# Designing a minibinder for ribosomal protein bS16

The surface of small ribosomal subunit protein bS16 poses a problem of mixed chemistry. Arginines and lysines lie among aromatic rings, prolines and exposed backbone, so a binder must cover nonpolar patches without stranding the polar groups beside them. Here an 89-residue minibinder is altered in successive mutants, each compared with the best so far, called the working design. All structures and binding effects are computed estimates that await experimental confirmation.

Target: MAVVLRLQRVGKKQQPQYRIVAIEKKSAVGSEAKEVVGHYNPCNAKAADQIKLNQERYDYWVKVGAKASPTVAALAKKASAK

Starting binder: DELKERIRKKRNNYDSVDDLIDFVYDAIEEIVVRIAEKNGGEYDDSMIELNKVQEEVEDMEDDEEASEEERRKFLKKALFKLIKILDKQ

The two are predicted to dock like this:
Amino acid sequence: MAVVLRLQRVGKKQQPQYRIVAIEKKSAVGSEAKEVVGHYNPCNAKAADQIKLNQERYDYWVKVGAKASPTVAALAKKASAK
Amino acid sequence: DELKERIRKKRNNYDSVDDLIDFVYDAIEEIVVRIAEKNGGEYDDSMIELNKVQEEVEDMEDDEEASEEERRKFLKKALFKLIKILDKQ
């Protein structure tokens, strides 16, 4: 049971948006995330609004051993720096 | 391009199919951010191509009948497609 923090693609294929999720690694097709801890909208013109992170929940999952992908870790760092 | 070199190296030097899968998903996420940063938040066709590669990898993972060798060949081909997307950046 390995939990990772990664981007989960949502929205239309022509307008992708992403959730930042804690999810079991190698889950079956369409597996449900254990928790949504944030959102990433790369198409938002305001950089400050691209990343919305629930810092407490992100930190919790990291504390209990979830591995954040390098990209999620970088996005989380940006979000905490305000 | 450092990401392209990392992809080329991983294609030729990986520990397992699972290691290759992890790398492919990590690379896809990194490319998402690169496309967003380059386009200033505007949508483009590179994102569509990237999403298609991601779907193909997810479909390959769900195929319980694929052999380990078939999975390796598929993943190396996916990495090549990622390099082609990066070449357009």

1. For the p.Asp18Glu + p.Val32Ile + p.Tyr43Met + p.Asp62Phe mutant, the interface is predicted to bind better. Binder Ile32 keeps valine's contact with target Tyr18 and adds Pro42. Flexible Met43 retains target Gln14 and Gln15 while reaching Pro16 and Cys43. Phe62 lies against target Ala28, Gly30 and Ser31, where aspartate met Val29, and Glu18 only grazes target Lys25. Broader packing plausibly outweighs a lost salt bridge from binder Glu55 to target Arg9. All four mutations enter the working design.

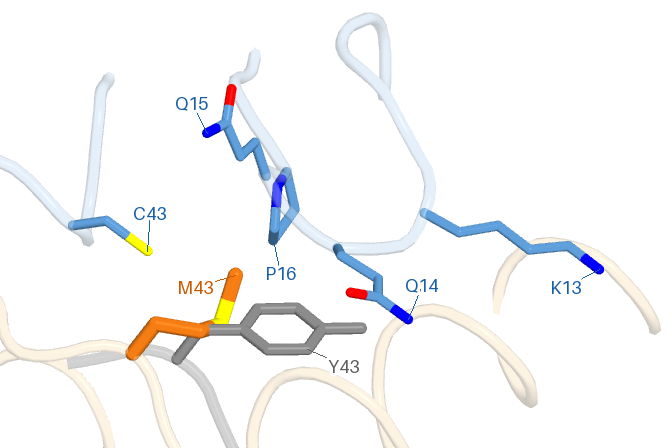
The p.Tyr43Met site with target Gln14, Gln15, Pro16 and Cys43, showing the old side chain in gray, the new in orange and target residues in blue. Throughout, dashed lines are the polar contacts of just the one model drawn; the text follows the consensus of the predictions, so the two can differ.

2. The p.Gly40Ala + p.Met43Phe + p.Glu55His + p.Phe62Arg mutant's predicted engagement with the target remains about steady. Binder Ala40 gives up a marginal contact, Phe43 keeps only target Pro16, His55 loses the salt bridge to target Lys13, and Arg62 merely brushes target Ala28 and Val29. The contacts do not explain why these losses cost so little. The working design stands.

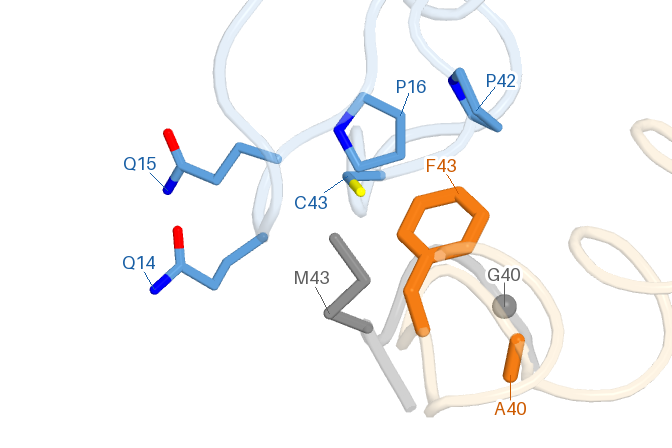
The p.Met43Phe and p.Gly40Ala sites with target Gln14, Gln15, Pro16, Pro42 and Cys43.

3. With p.Glu30Gln + p.Ala36Glu + p.Met43Leu + p.Phe62Trp installed, the binder is predicted to prove far inferior. No reliable complex emerges, so only the former contacts offer clues. Binder Ala36 rested on target Pro42, where a larger, charged glutamate may fit poorly. The changes could also disturb binder residue 30's backbone hydrogen bond to target Thr71, or the packing of Met43 and Phe62. None is kept.

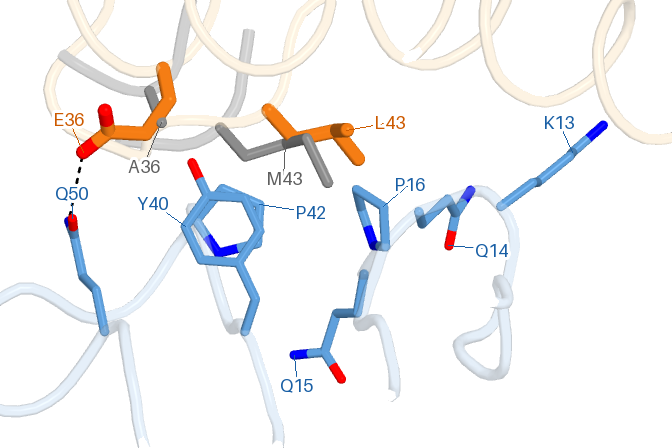
The p.Met43Leu and p.Ala36Glu sites with target Gln14, Gln15, Pro16, Tyr40 and Pro42.

4. For the p.Ile32Tyr + p.Gln54Tyr + p.Glu58His + p.Phe62Asn mutant, modelled binding is far worse. The binder shifts on the target. Its Tyr32 keeps target Tyr18 but loses Pro42, and Tyr54 forfeits glutamine's hydrogen bond to Tyr18 and packing on Arg9. His58 trades a salt bridge with Arg9 for backbone hydrogen bonds to target Ser27 and Val29, which Asn62 does little to reinforce. The two bulky tyrosines may be incompatible with the earlier seating. The mutant is discarded.

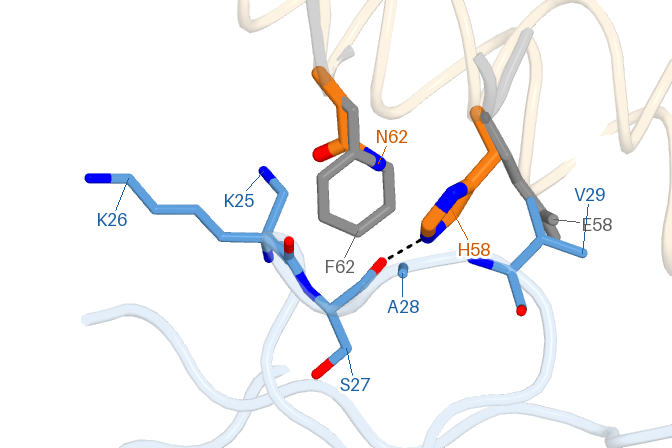
The p.Glu58His and p.Phe62Asn sites with target Lys25 through Val29, the old binder laid onto the new pose.

5. The p.Glu29Tyr + p.Ala36Tyr + p.Glu37Leu + p.Asn51Gln mutant's predicted engagement fades sharply. Its placement is too uncertain to assign contacts. Previously, binder Glu29 paired with target Arg6 and hydrogen-bonded to Ser69 and the Leu7 backbone, while Glu37 paired with target Lys78. Removing both carboxylates is a plausible cause. Tyr36 may also crowd target Pro42, and Gln51 may miss asparagine's bond to the target Lys13 backbone. Nothing carries forward.

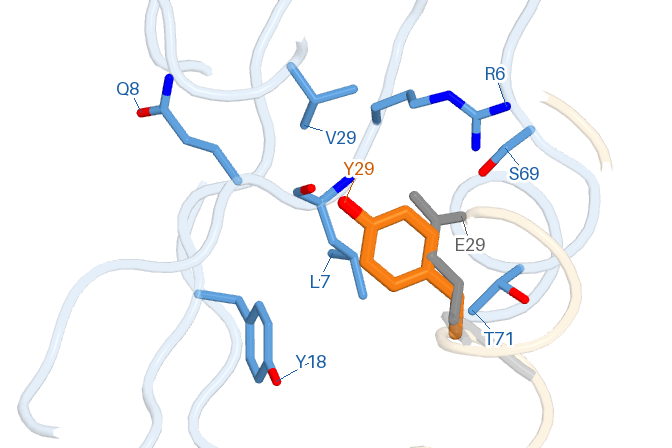
The p.Glu29Tyr site with target Arg6, Leu7, Ser69 and Thr71, the mutant laid onto the earlier pose.

6. With p.Asp1Ser + p.Tyr14Ile + p.Glu55Gln installed, the binder is expected to prove about equivalent. Binder positions 1 and 14 make no lasting target contact before or after. Gln55 replaces the salt bridge to target Lys13 with a hydrogen bond to Arg9, suggesting that a neutral polar group can serve here. The working design is unchanged.

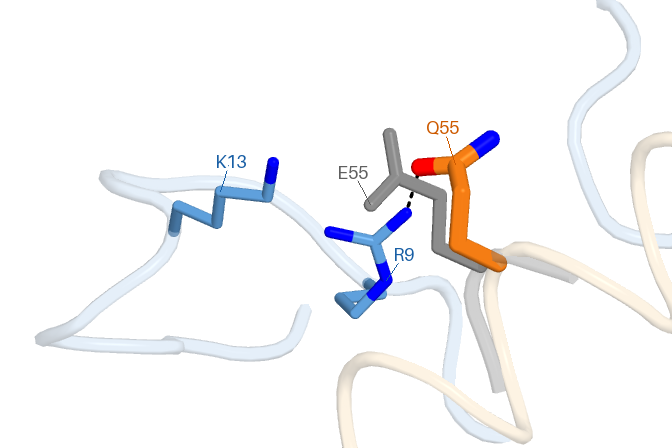
The p.Glu55Gln site with target Arg9 and Lys13.

7. For the p.Tyr25Ile + p.Asn51Gly + p.Gln54Leu mutant, the computed interface binds better. Binder residue 25 moves from target Val29 to Arg6. Gly51 gives up asparagine's contacts with target Lys13 and Pro16, but its backbone hydrogen-bonds to Arg9. Leu54 stays against Arg9 and replaces a hydrogen bond to target Tyr18 with nonpolar packing. Meanwhile binder Glu58 exchanges its Arg9 salt bridge for a bond to that residue's backbone and packs on Gln8. A snugger fit along this target strand may explain the gain. All three mutations join the working design.

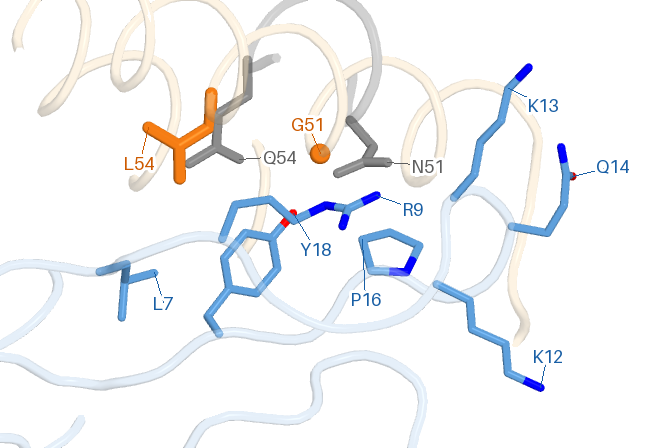
The p.Asn51Gly and p.Gln54Leu sites with target Arg9, Lys13, Pro16 and Tyr18.

8. The p.Asp26Gln + p.Glu30His + p.Ile48Thr + p.Glu64Leu mutant's predicted engagement fades. Binder Gln26 and Leu64 turn glancing contacts into packing on target Pro70 and Val29, respectively, and His30 preserves the backbone bond to target Thr71. However, Thr48 loosens isoleucine's hold on target Gln14, and binder Met47 leaves target Cys43. Those losses, or the removal of three acids against a basic target, may outweigh the gains. The mutations are dropped.

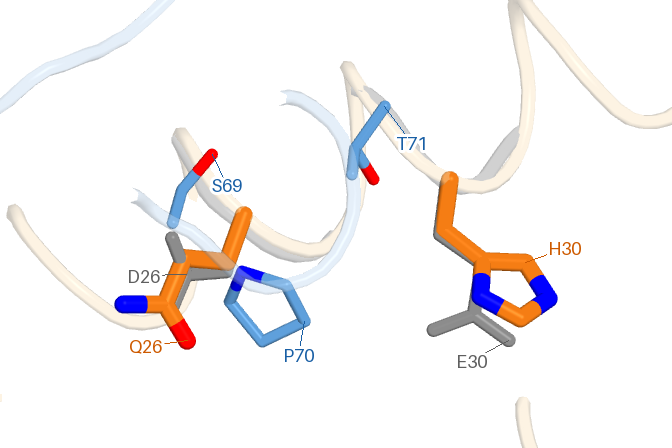
The p.Asp26Gln and p.Glu30His sites with target Ser69, Pro70 and Thr71.

9. With p.Ile25Pro + p.Ile32Leu + p.Ile48Tyr + p.Phe62Ile installed, the binder is predicted to be much inferior. Binder Leu32 adds target Tyr40 to its partners, but Pro25 scarcely reaches target Arg6, Tyr48 leaves Gln14, and Ile62 leaves Ser31. Proline also lacks the amide hydrogen that a helix needs and may distort the binder's second helix. The working design stays.

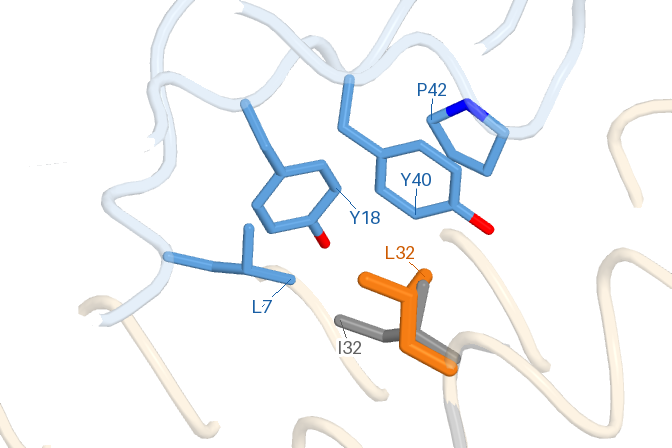
The p.Ile32Leu site with target Leu7, Tyr18, Tyr40 and Pro42.

10. For the p.Glu55Gln + p.Glu58Gly + p.Phe80Leu mutant, predicted binding is far worse. The model finds no dependable arrangement of the partners. Binder Glu55 had packed on target Arg9, and Phe80 had no lasting target contact. Since Gln55 was tolerated in mutant 6, suspicion falls more on Gly58, which removes the side chain that engaged target Gln8 and the Arg9 backbone, and may weaken its helix. The set is rejected.

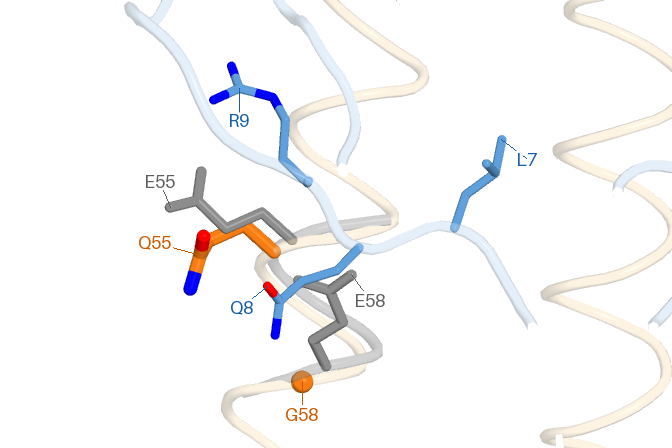
The p.Glu58Gly and p.Glu55Gln sites with target Leu7, Gln8 and Arg9, the mutant laid onto the earlier pose.

11. The p.Glu18Leu + p.Glu29Tyr + p.Glu30Asp mutant's modelled engagement falls steeply. Binder Leu18 loses a salt bridge to target Lys25, and Asp30 loses the backbone bond to Thr71. Tyr29 gains target Tyr18 and a bond to the Arg9 backbone, but abandons glutamate's hydrogen bonds to Leu7 and Ser69. Although binder Asp26 now bonds to Ser69 and Thr71, the rearranged network seems a poor substitute. None is retained.

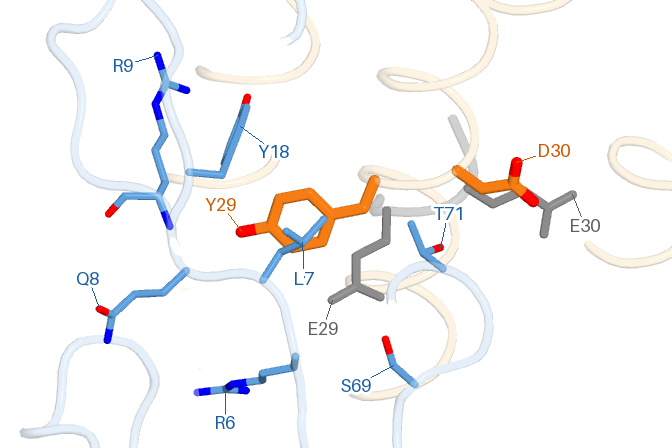
The p.Glu29Tyr and p.Glu30Asp sites with target Leu7, Arg9, Tyr18, Ser69 and Thr71.

12. With p.Asp1Ser + p.Glu64Pro + p.Lys73Arg + p.Asp87Gln installed, the binder is predicted to prove superior. None of the new residues touches the target consistently, and Pro64 gives up a faint contact with target Val29. Binder Phe62, however, gains packing on target Ile23. Proline may stiffen the loop just beyond Phe62, but the contacts cannot establish which mutation helps. All four pass into the working design.

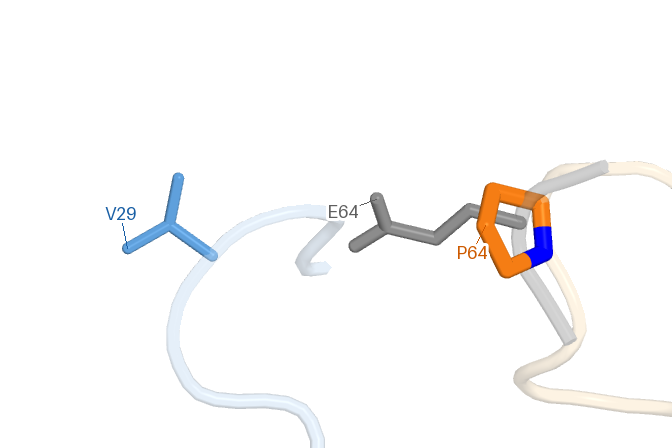
The p.Glu64Pro site with target Val29.

13. For the p.Glu30Val + p.Glu55Gln + p.Glu58Ala + p.Phe62Val mutant, the interface is expected to bind far worse. No trustworthy binding geometry is obtained. Binder Ala58 cannot reproduce glutamate's bond to the target Arg9 backbone, and Val62 is probably too short to span target Ile23 and Ser31. Val30 and Gln55 remove two more acids, beside target Thr71 and Arg9. The working design is kept.

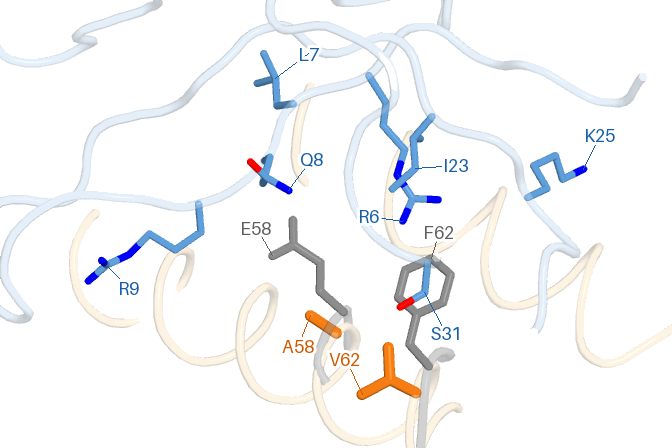
The p.Phe62Val and p.Glu58Ala sites with target Gln8, Arg9, Ile23 and Ser31, the mutant laid onto the earlier pose.

14. The p.Ile25Val + p.Glu29Phe + p.Glu55Met + p.Glu61Ala mutant's predicted engagement weakens greatly. Target Arg6 loses both its packing with binder residue 25 and its salt bridge with residue 61. Binder Phe29 packs on target Leu7, Tyr18 and Thr71, but its ring cannot replace glutamate's hydrogen bonds. Met55 adds target Lys13 to its Arg9 contact. Extra packing apparently fails to repay the lost polar pairings, and the mutant is set aside.

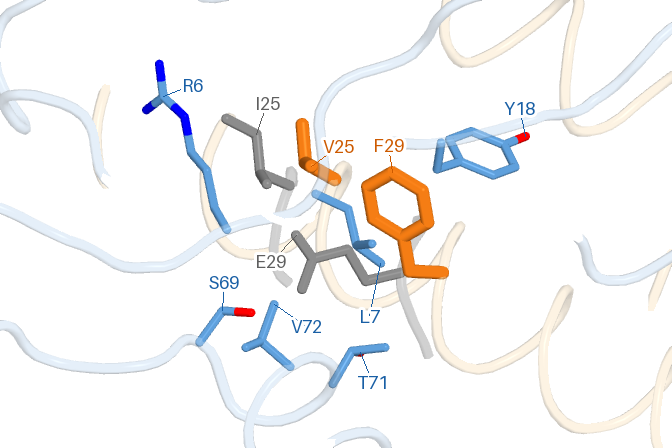
The p.Glu29Phe and p.Ile25Val sites with target Arg6, Leu7, Tyr18, Ser69 and Thr71.

15. With p.Glu30Leu + p.Glu37Pro + p.Ile48Glu + p.Glu55Arg installed, the modelled binder proves far inferior. Binder Leu30 keeps the backbone bond to target Thr71, and Glu48 moves from packing on target Gln14 to bonding with its backbone and pairing with Arg9. Yet Arg55, despite a bond to the target Gly11 backbone, brings positive charge close to Arg9. Pro37 exchanges the salt bridge with target Lys78 for contact with Cys43. Repulsion and helix distortion are both credible causes. No mutation is adopted.

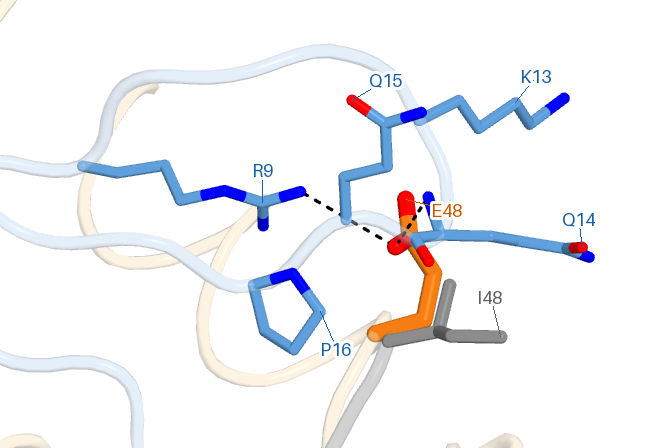
The p.Ile48Glu site with target Arg9, Lys13 and Gln14.

16. For the p.Lys52Asp + p.Glu55Gln + p.Phe80Leu mutant, predicted binding is essentially no different. Binder Asp52 forms salt bridges with target Arg9 and Lys13, where lysine hardly made contact; exposed ion pairs often gain little over hydration. Gln55 still packs on Arg9, and Leu80 stays off the interface. Those two mutations also appeared in mutant 10, which further implicates Gly58 there, although the backgrounds differ and Asp52 could be compensating. The working design stands.

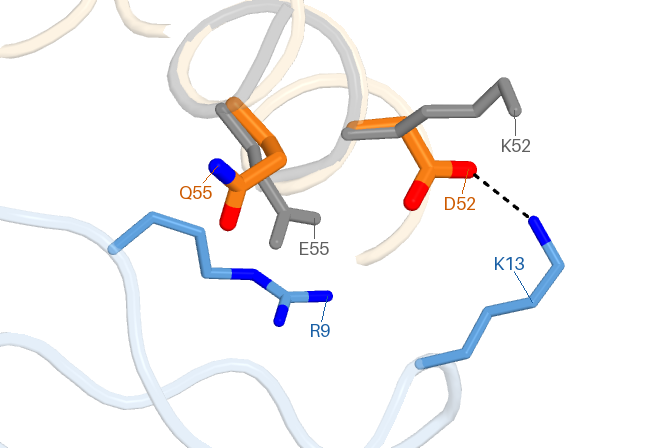
The p.Lys52Asp and p.Glu55Gln sites with target Arg9 and Lys13.

The best design overall is mutant 12, which also carries the mutations of mutants 1 and 7. Its interface is modelled with confidence, and it is predicted to bind far better than the starting design.

Final binder: SELKERIRKKRNNYDSVEDLIDFVIDAIEEIIVRIAEKNGGEMDDSMIELGKVLEEVEDMEFDPEASEEERRRFLKKALFKLIKILQKQ

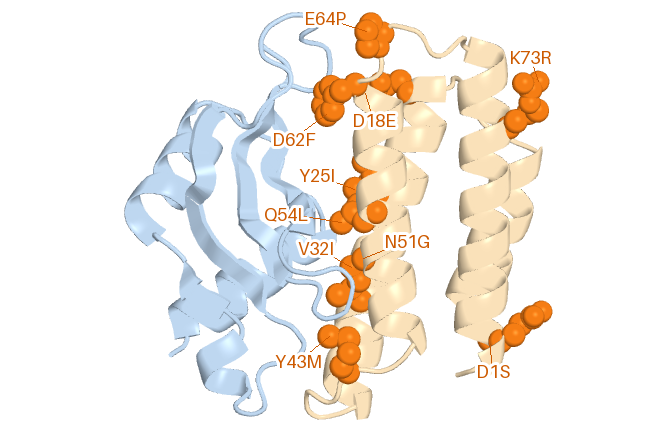
The final complex, with the target in pale blue, the binder in pale orange and side chains that differ from the start as orange spheres.

The predictions favor two glutamates on the binder that grip exposed target backbone: Glu29 at Leu7 and the nearby Ser69 side chain, and Glu58 at Arg9. Every mutant replacing either is predicted to bind far worse, though always with other mutations present. Around them, the favored design places acids at binder positions 18 and 22 for target Lys25, at 37 for Lys78 and at 61 for Arg6, while Glu30 bonds through its backbone to Thr71.

Between these polar contacts, the models prefer nonpolar side chains of fitting size: binder Ile25 on target Arg6, Ile32 and Leu54 on Tyr18, Val33 on Tyr40, small Ala36 on Pro42, Met43 and Ile48 along the Gln14 to Pro16 loop, and Phe62 on Ile23 and Ser31. Glycine is accommodated at binder position 51, and position 55 accepts glutamate or glutamine. The predictions argue against aromatic rings at 29, large residues at 36, proline within the second helix, arginine at 55 beside target Arg9, and trading established hydrogen bonds for extra packing.